Q: The target is a dienelactone hydrolase from Hyphomicrobiales, with this sequence: MATVIFFHSVYGLRALENEAVERVQAAGHRAFAPDLYEGLIARSIEEGFEFKDEIGWPTICERAEWALAGLPASTVLAGFSMGAGVVASLWPKRQKTAGILFLHGIATIADNARKGLPLQLHLADPDPFEPAEEVATWRQAVDRSGISADIFTYPGGGHLYTDASLPDYDAKAADLTWKRVISFLDMIDASA

The starting design is a 63-residue minibinder: MSEPERARAVFRELSKALKKHVRKVYGDEEILKEIERMEREGGTAQELMSYIRKKLGRKEVYV

Predicted starting complex, target first:
């Protein structure tokens, strides 16, 4: 049984993250999705930035660290877009993590990343908020780090194509993403 | 909505959010003028994200 923590996007904790928890648990793993916004839910990117600014990035990361403190050291760190940035803030202190899961966004690869650490990235193709040149630069950092990264791209939807509450949503891409995430967790569990 | 119309809607939502953020936190007229230029000249969300990340760093523009 693997354990995964999901950090939400700039929109806050919504059905997307709760459904991700349900999918992972139905597959025989443990999952958690902490509310870094303490009940605030954005209806737009603009409102999401307002909440992020009011709370403050250091506070958001502290809330994530606190939520993680009660979980196994091997907990997989997962993030949706902004949540990938939260993972990057925690990763240097979580060297026993069993894997990294980036959904809808890239973030800094920890300088002290363990060689061979499994990572999955899932991105829209094209992604309006992740220019191809920036992803290519990130891929070079992956290669230098020695982590074992798999990168998946999906046509048909927008930036947050897994989110059924947004016009971004693409059911086929979302279903394939979750199948691959579950396979990732199964492999992590099998290696434990 | 057509693909060009959707792309324009994504850009407009991003530019509105970023102008408000920049005005509130930085008050930087150079950045605001560049965002407004992109609005007038048909800039893309990718161009806007690239510009803002270069100016302010990636963590300021997480979505």
């Amino acid at each position: 049984m693997a354990t995964v923590i999901f950090f939400h996007s700039v929109y806050g904790l919504r059905a997307l993250e709760n459904e991700a928890v349900e999918r992972v648990q139905a597959a025989g793993h443990r999952a958690f999705a902490p509310d870094l916004y303490e009940g605030l839910i954005a209806r737009s990117i603009e409102e999401g930035f307002e909440f992020k600014d009011e709370i403050g990035w250091p506070t958001i990361c502290e809330r994530a660290e606190w939520a993680l403190a009660g979980l196994p050291a091997s907990t997989v760190l997962a993030g949706f877009s902004m949540g990938a940035g939260v993972v990057a803030s925690l990763w240097p202190k979580r060297q026993k993590t069993a894997g990294i899961l980036f959904l809808h966004g890239i973030a800094t690869i920890a300088d002290n990343a363990r060689k061979g650490l499994p990572l999955q990235l899932h991105l829209a193709d094209p992604d309006p908020f992740e220019p191809a040149e920036e992803v290519a630069t990130w891929r070079q950092a992956v290669d230098r780090s020695g982590i074992s990264a798999d990168i998946f791209t999906y046509p048909g939807g927008g930036h947050l194509y897994t989110d059924a509450s947004l016009p971004d949503y693409d059911a086929k891409a979302a279903d394939l993403t979750w199948k691959r995430v579950i396979s990732f967790l199964d492999m992590i569990d099998a290696s434990a | 909505m057509s693909e060009p119309e959707r792309a324009r809607a994504v850009f407009r939502e991003l530019s509105k959010a970023l102008k408000k953020h920049v005005r509130k936190v930085y008050g930087d007229e150079e950045i605001l003028k560049e965002i407004e230029r992109m609005e007038r000249e048909g800039g893309t969300a990718q161009e806007l994200m690239s510009y803002i990340r270069k100016k302010l760093g990636r963590k300021e523009v997480y979505v």

What is the site like?

A: It spans helices and loops, mixing hydrophobic side chains with many acidic ones. Every structure and effect on binding described here comes from computation, not experiment.

Q: Could the binder changes A45L and R58D boost affinity?

A: No, they likely reduce it sharply, so the starting design remains the current lead. Binder R58, in the tail, forms salt bridges with target E130 and E134 and hydrogen-bonds to the I106 backbone. Aspartate loses these links and may be repelled by the glutamates. In helix 3, leucine meets target P128 and F129 as alanine does. Either change could contribute.

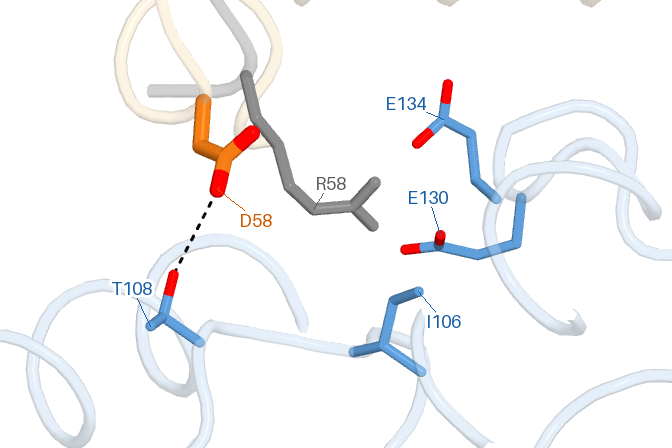
R58D near target I106, T108, E130 and E134, with the old side chain gray, the new one orange and target residues blue. The close-ups each come from a single predicted structure, whose polar contacts are dashed; the discussion ignores those that don't recur across predictions.

Q: Briefly: K59L with V63L, and binding?

A: Little predicted effect, and neither is kept. Binder L59 settles against target W57, which lysine only grazes. At the binder's tip, L63 retains a backbone hydrogen bond with target V10 and contact with I45, F49 and F129, but no longer packs against V10 or H159.

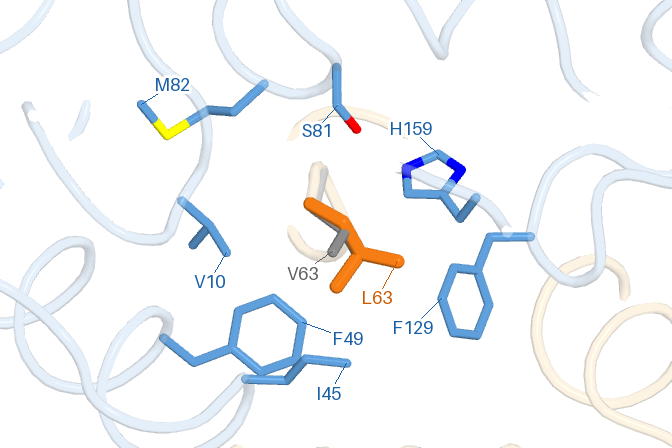
V63L among target V10, I45, F49, F129 and H159.

Q: If the K24R and V63I variant were made, would it lose grip?

A: No, its predicted grip tightens, and it becomes the current lead. In helix 1, binder K24 hardly reaches the target, whereas arginine lies against target E50 and forms a salt bridge with D53. Binder I63 keeps its hydrophobic partners, target I45, F49 and F129, and adds a backbone hydrogen bond with M82. Either change could explain the gain.

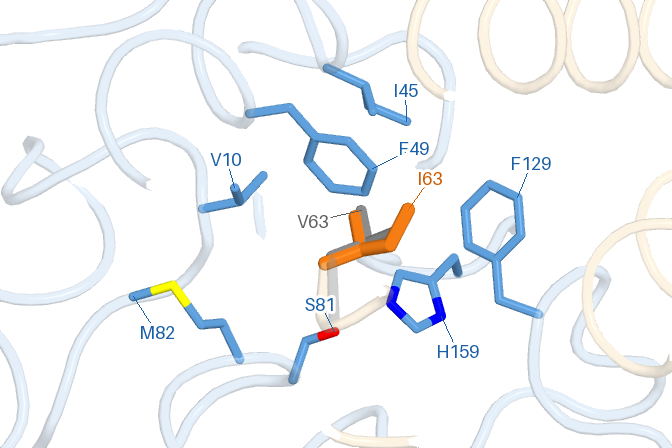
V63I among target V10, I45, F49, M82 and F129.

Q: Could R6Y with R58K strengthen binding?

A: No, the pair likely weakens it and is dropped. Binder position 6 goes from marginal contact to hydrogen bonds with target H159 and D168. But binder K58 loses the salt bridges to target E130 and E134 and the bond to I106. Positive charge alone may be insufficient without arginine's reach and branched hydrogen-bonding group.

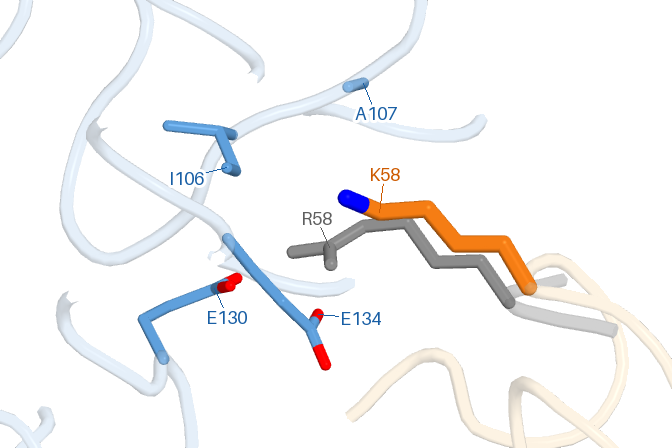
R58K near target I106, A107, E130 and E134.

Q: In short, what do V10A and Y62A do to binding?

A: They improve it in the model, and both join the current lead. Binder A10 still touches target P128 and F129, while binder A62 keeps target M82 but gives up W57 and G85. Binder E3 and R6 gain contact with target P126 and G157, respectively. Smaller side chains may let the binder seat better, though this step isolates neither change.

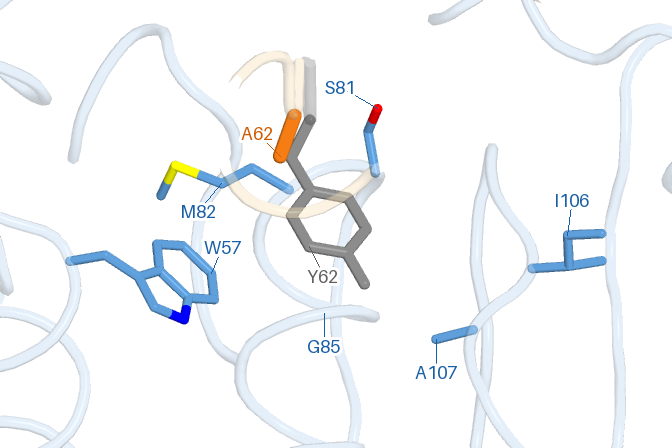
Y62A near target W57, M82 and G85.

Q: Would a variant with S50A and R53A lose grip?

A: Yes, its grip is expected to loosen, so it is set aside. Binder position 50 is peripheral with either residue. Binder R53, however, pairs with target E130 and E134 and hydrogen-bonds to the F129 backbone, while alanine makes no lasting contact. That loss seems the likelier cause.

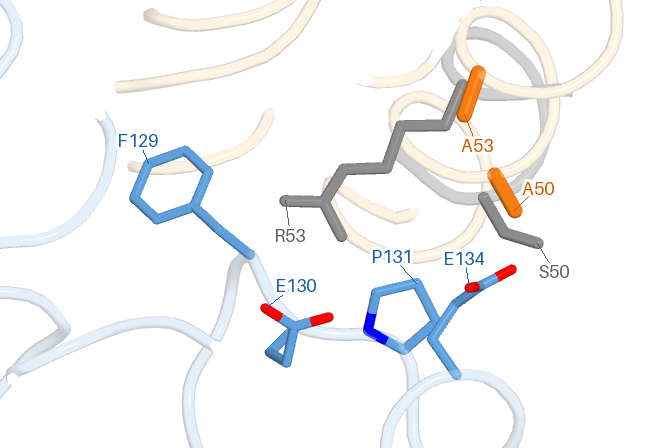
R53A and S50A near target F129, E130, P131 and E134.

Q: Could R6K with S50A raise affinity?

A: No, affinity likely falls, and the current lead stands. Binder position 6 trades contact with target G157 for a hydrogen bond to the G156 backbone, and binder E3 leaves target P126. Binder A50 stays peripheral. These small shifts do not clearly explain the decline.

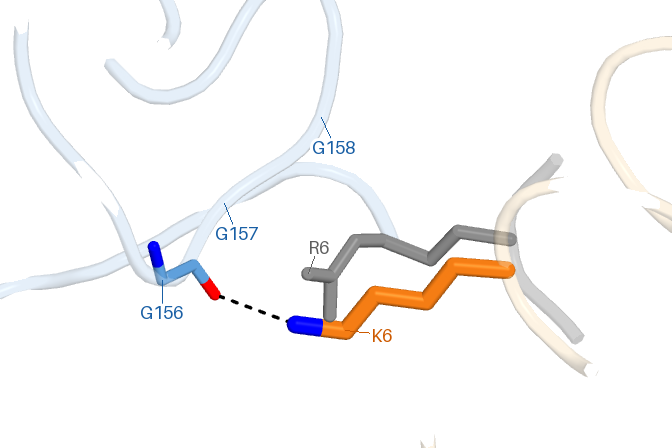
R6K beside target G156, G157 and G158.

Q: Briefly: R24A plus R58N, and binding?

A: They are predicted to impair it, and neither stays. Binder A24 loses the salt bridge to target D53, and binder N58 loses those to target E130 and E134. Removing positive partners from two acidic patches plausibly explains the result, though their shares are unknown.

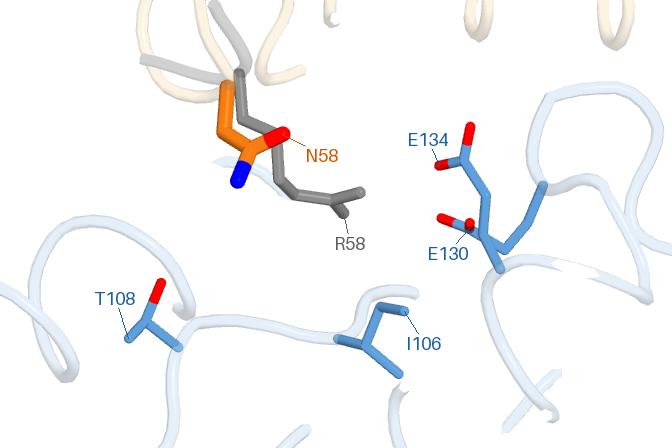
R58N near target I106, T108, E130 and E134.

Q: With L18E and A45S, would the binder's hold loosen?

A: Yes, drastically in the prediction, so both are discarded. In the current lead, binder L18 rests on target F49, and binder A45 on target P128 and F129. The variant cannot be placed reliably, leaving its contacts unknown. Polar groups, especially a charged one, probably suit these hydrophobic surfaces poorly.

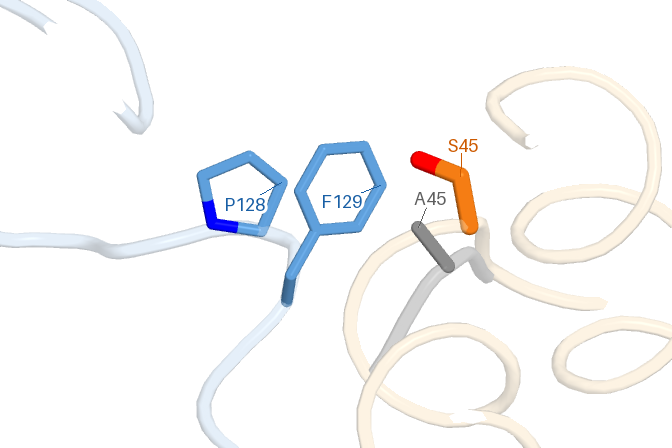
A45S, laid onto the earlier design's pose, beside target P128 and F129.

Q: Could K20A and H21K boost binding?

A: Yes, they likely do, and both enter the current lead. Binder H21 hydrogen-bonds to target D53; lysine makes a salt bridge there and also lies against F49, using both its charged tip and its hydrocarbon stem. Binder A20 still touches target E46 but gives up salt bridges with E46 and E50. The new lysine may outweigh that loss, but it is not tested alone.

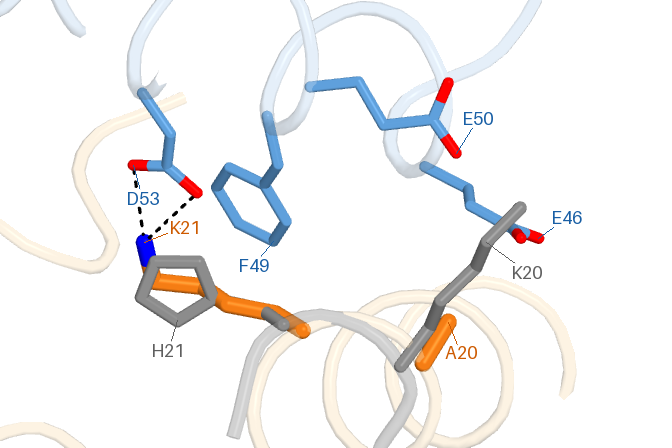
H21K and K20A near target E46, F49, E50 and D53.

Q: And binding with A45Y and I63N?

A: Severely impaired in the model, so the current lead is unchanged. No dependable bound arrangement emerges. Asparagine would put a polar amide where binder I63 nestles among target V10, I45, F49 and F129, and tyrosine may crowd target P128 and F129 where alanine fits. Either could be disruptive.

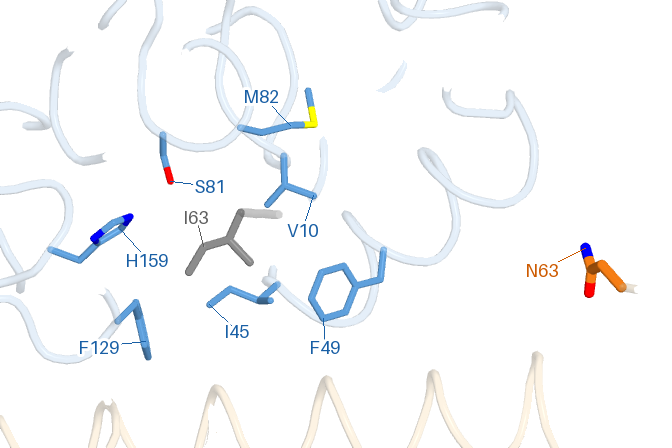
I63N, laid onto the earlier design's pose, among target V10, I45, F49 and F129.

Q: Would E13L with K59R cost the binder its grip?

A: No, the predicted grip stays about level, and neither is adopted. Binder L13 loses glutamate's hydrogen bond to target Y11 and only brushes I45. Binder R59, like lysine, touches target W57 and bonds through its backbone to target K52. The Y11 bond therefore seems dispensable here.

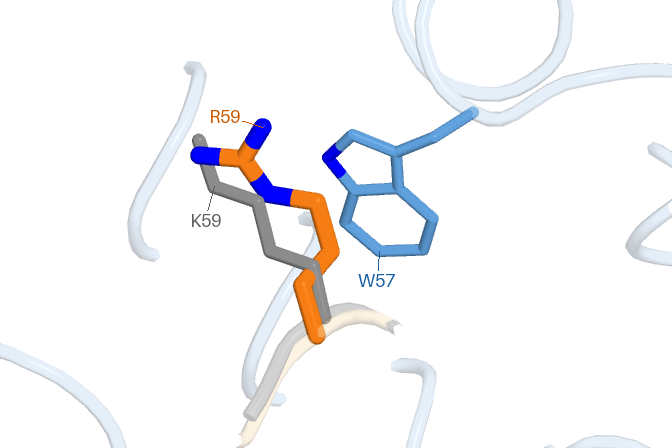
K59R beside target W57.

Q: Could A20R and A45R increase affinity?

A: No, they likely cut it steeply and are dropped. Binder R20 restores a salt bridge to target E46, but binder R45 loses alanine's contact with target F129. Binder E3, R6 and A10 also lose contacts, suggesting that a bulky residue at 45 displaces that end of the binder.

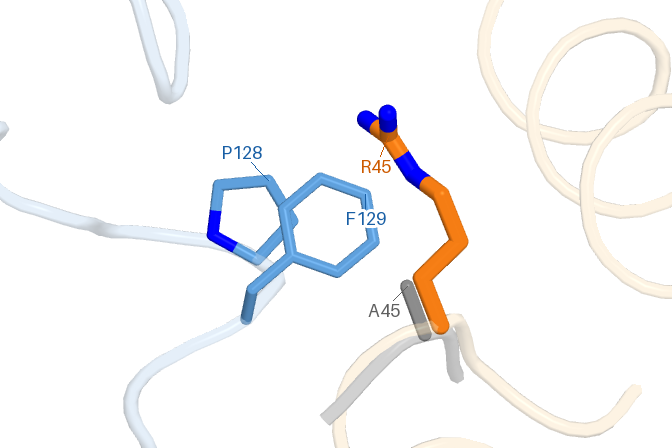
A45R beside target P128 and F129.

Q: Briefly: A17L with E60A, and binding?

A: A large predicted loss, so neither is kept. Binder A17 sits against target I45, E46 and F49, where leucine may not fit. Binder E60 bonds through its backbone to target K52 and lies near the like-charged D53, so removing its charge seems less suspect. With no trustworthy placement for the variant, this remains inference.

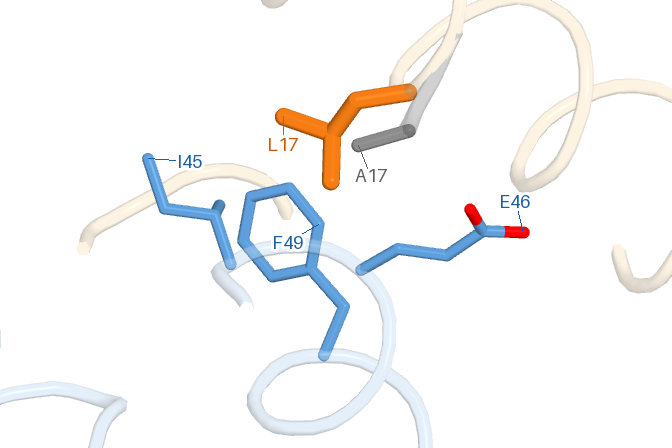
A17L near target I45, E46 and F49.

Q: If K16N and K59W were introduced, would the grip slacken?

A: No, the computed grip is about the same, and the current lead stays. Binder position 16 only skims target E46 either way. Binder W59 keeps lysine's contacts and adds target G85 and A107, while binder A62 loses its backbone bond to target K52. More contact need not mean better predicted binding.

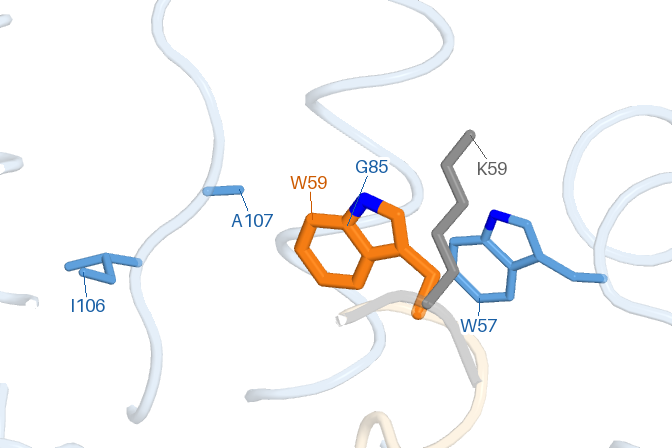
K59W near target W57, G85, I106 and A107.

Q: Which design comes out best overall?

A: The one carrying V10A, K20A, H21K, K24R, Y62A and V63I. It is predicted to bind far better than the start, with a confidently modelled interface.

Its sequence is: MSEPERARAAFRELSKALKAKVRRVYGDEEILKEIERMEREGGTAQELMSYIRKKLGRKEVAI

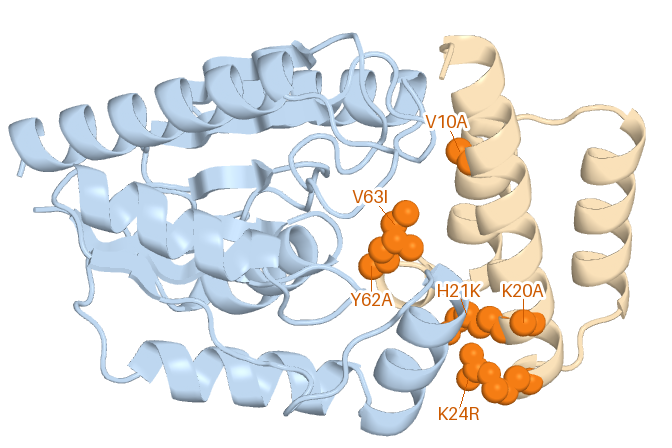
The final complex, with the target pale blue, the binder pale orange and side chains that differ from the start as orange spheres.

Q: What does this target want from a binder?

A: The predictions favor hydrophobic cover for target I45, F49 and F129, supplied by binder L14, L18, M49 and I63. Around that core, they favor positive partners for the acids: binder K21 and R24 for target D53, and binder R53 and R58 for target E130 and E134. They also favor alanine at binder positions 10, 17, 45 and 62, while position 59 tolerates varied side chains.

They argue against replacing either binder R53 or R58, even with lysine at 58, putting polar residues at 18 or 63, enlarging 17, or making 45 larger or polar. Because every step pairs two changes, these preferences for single positions remain inferences.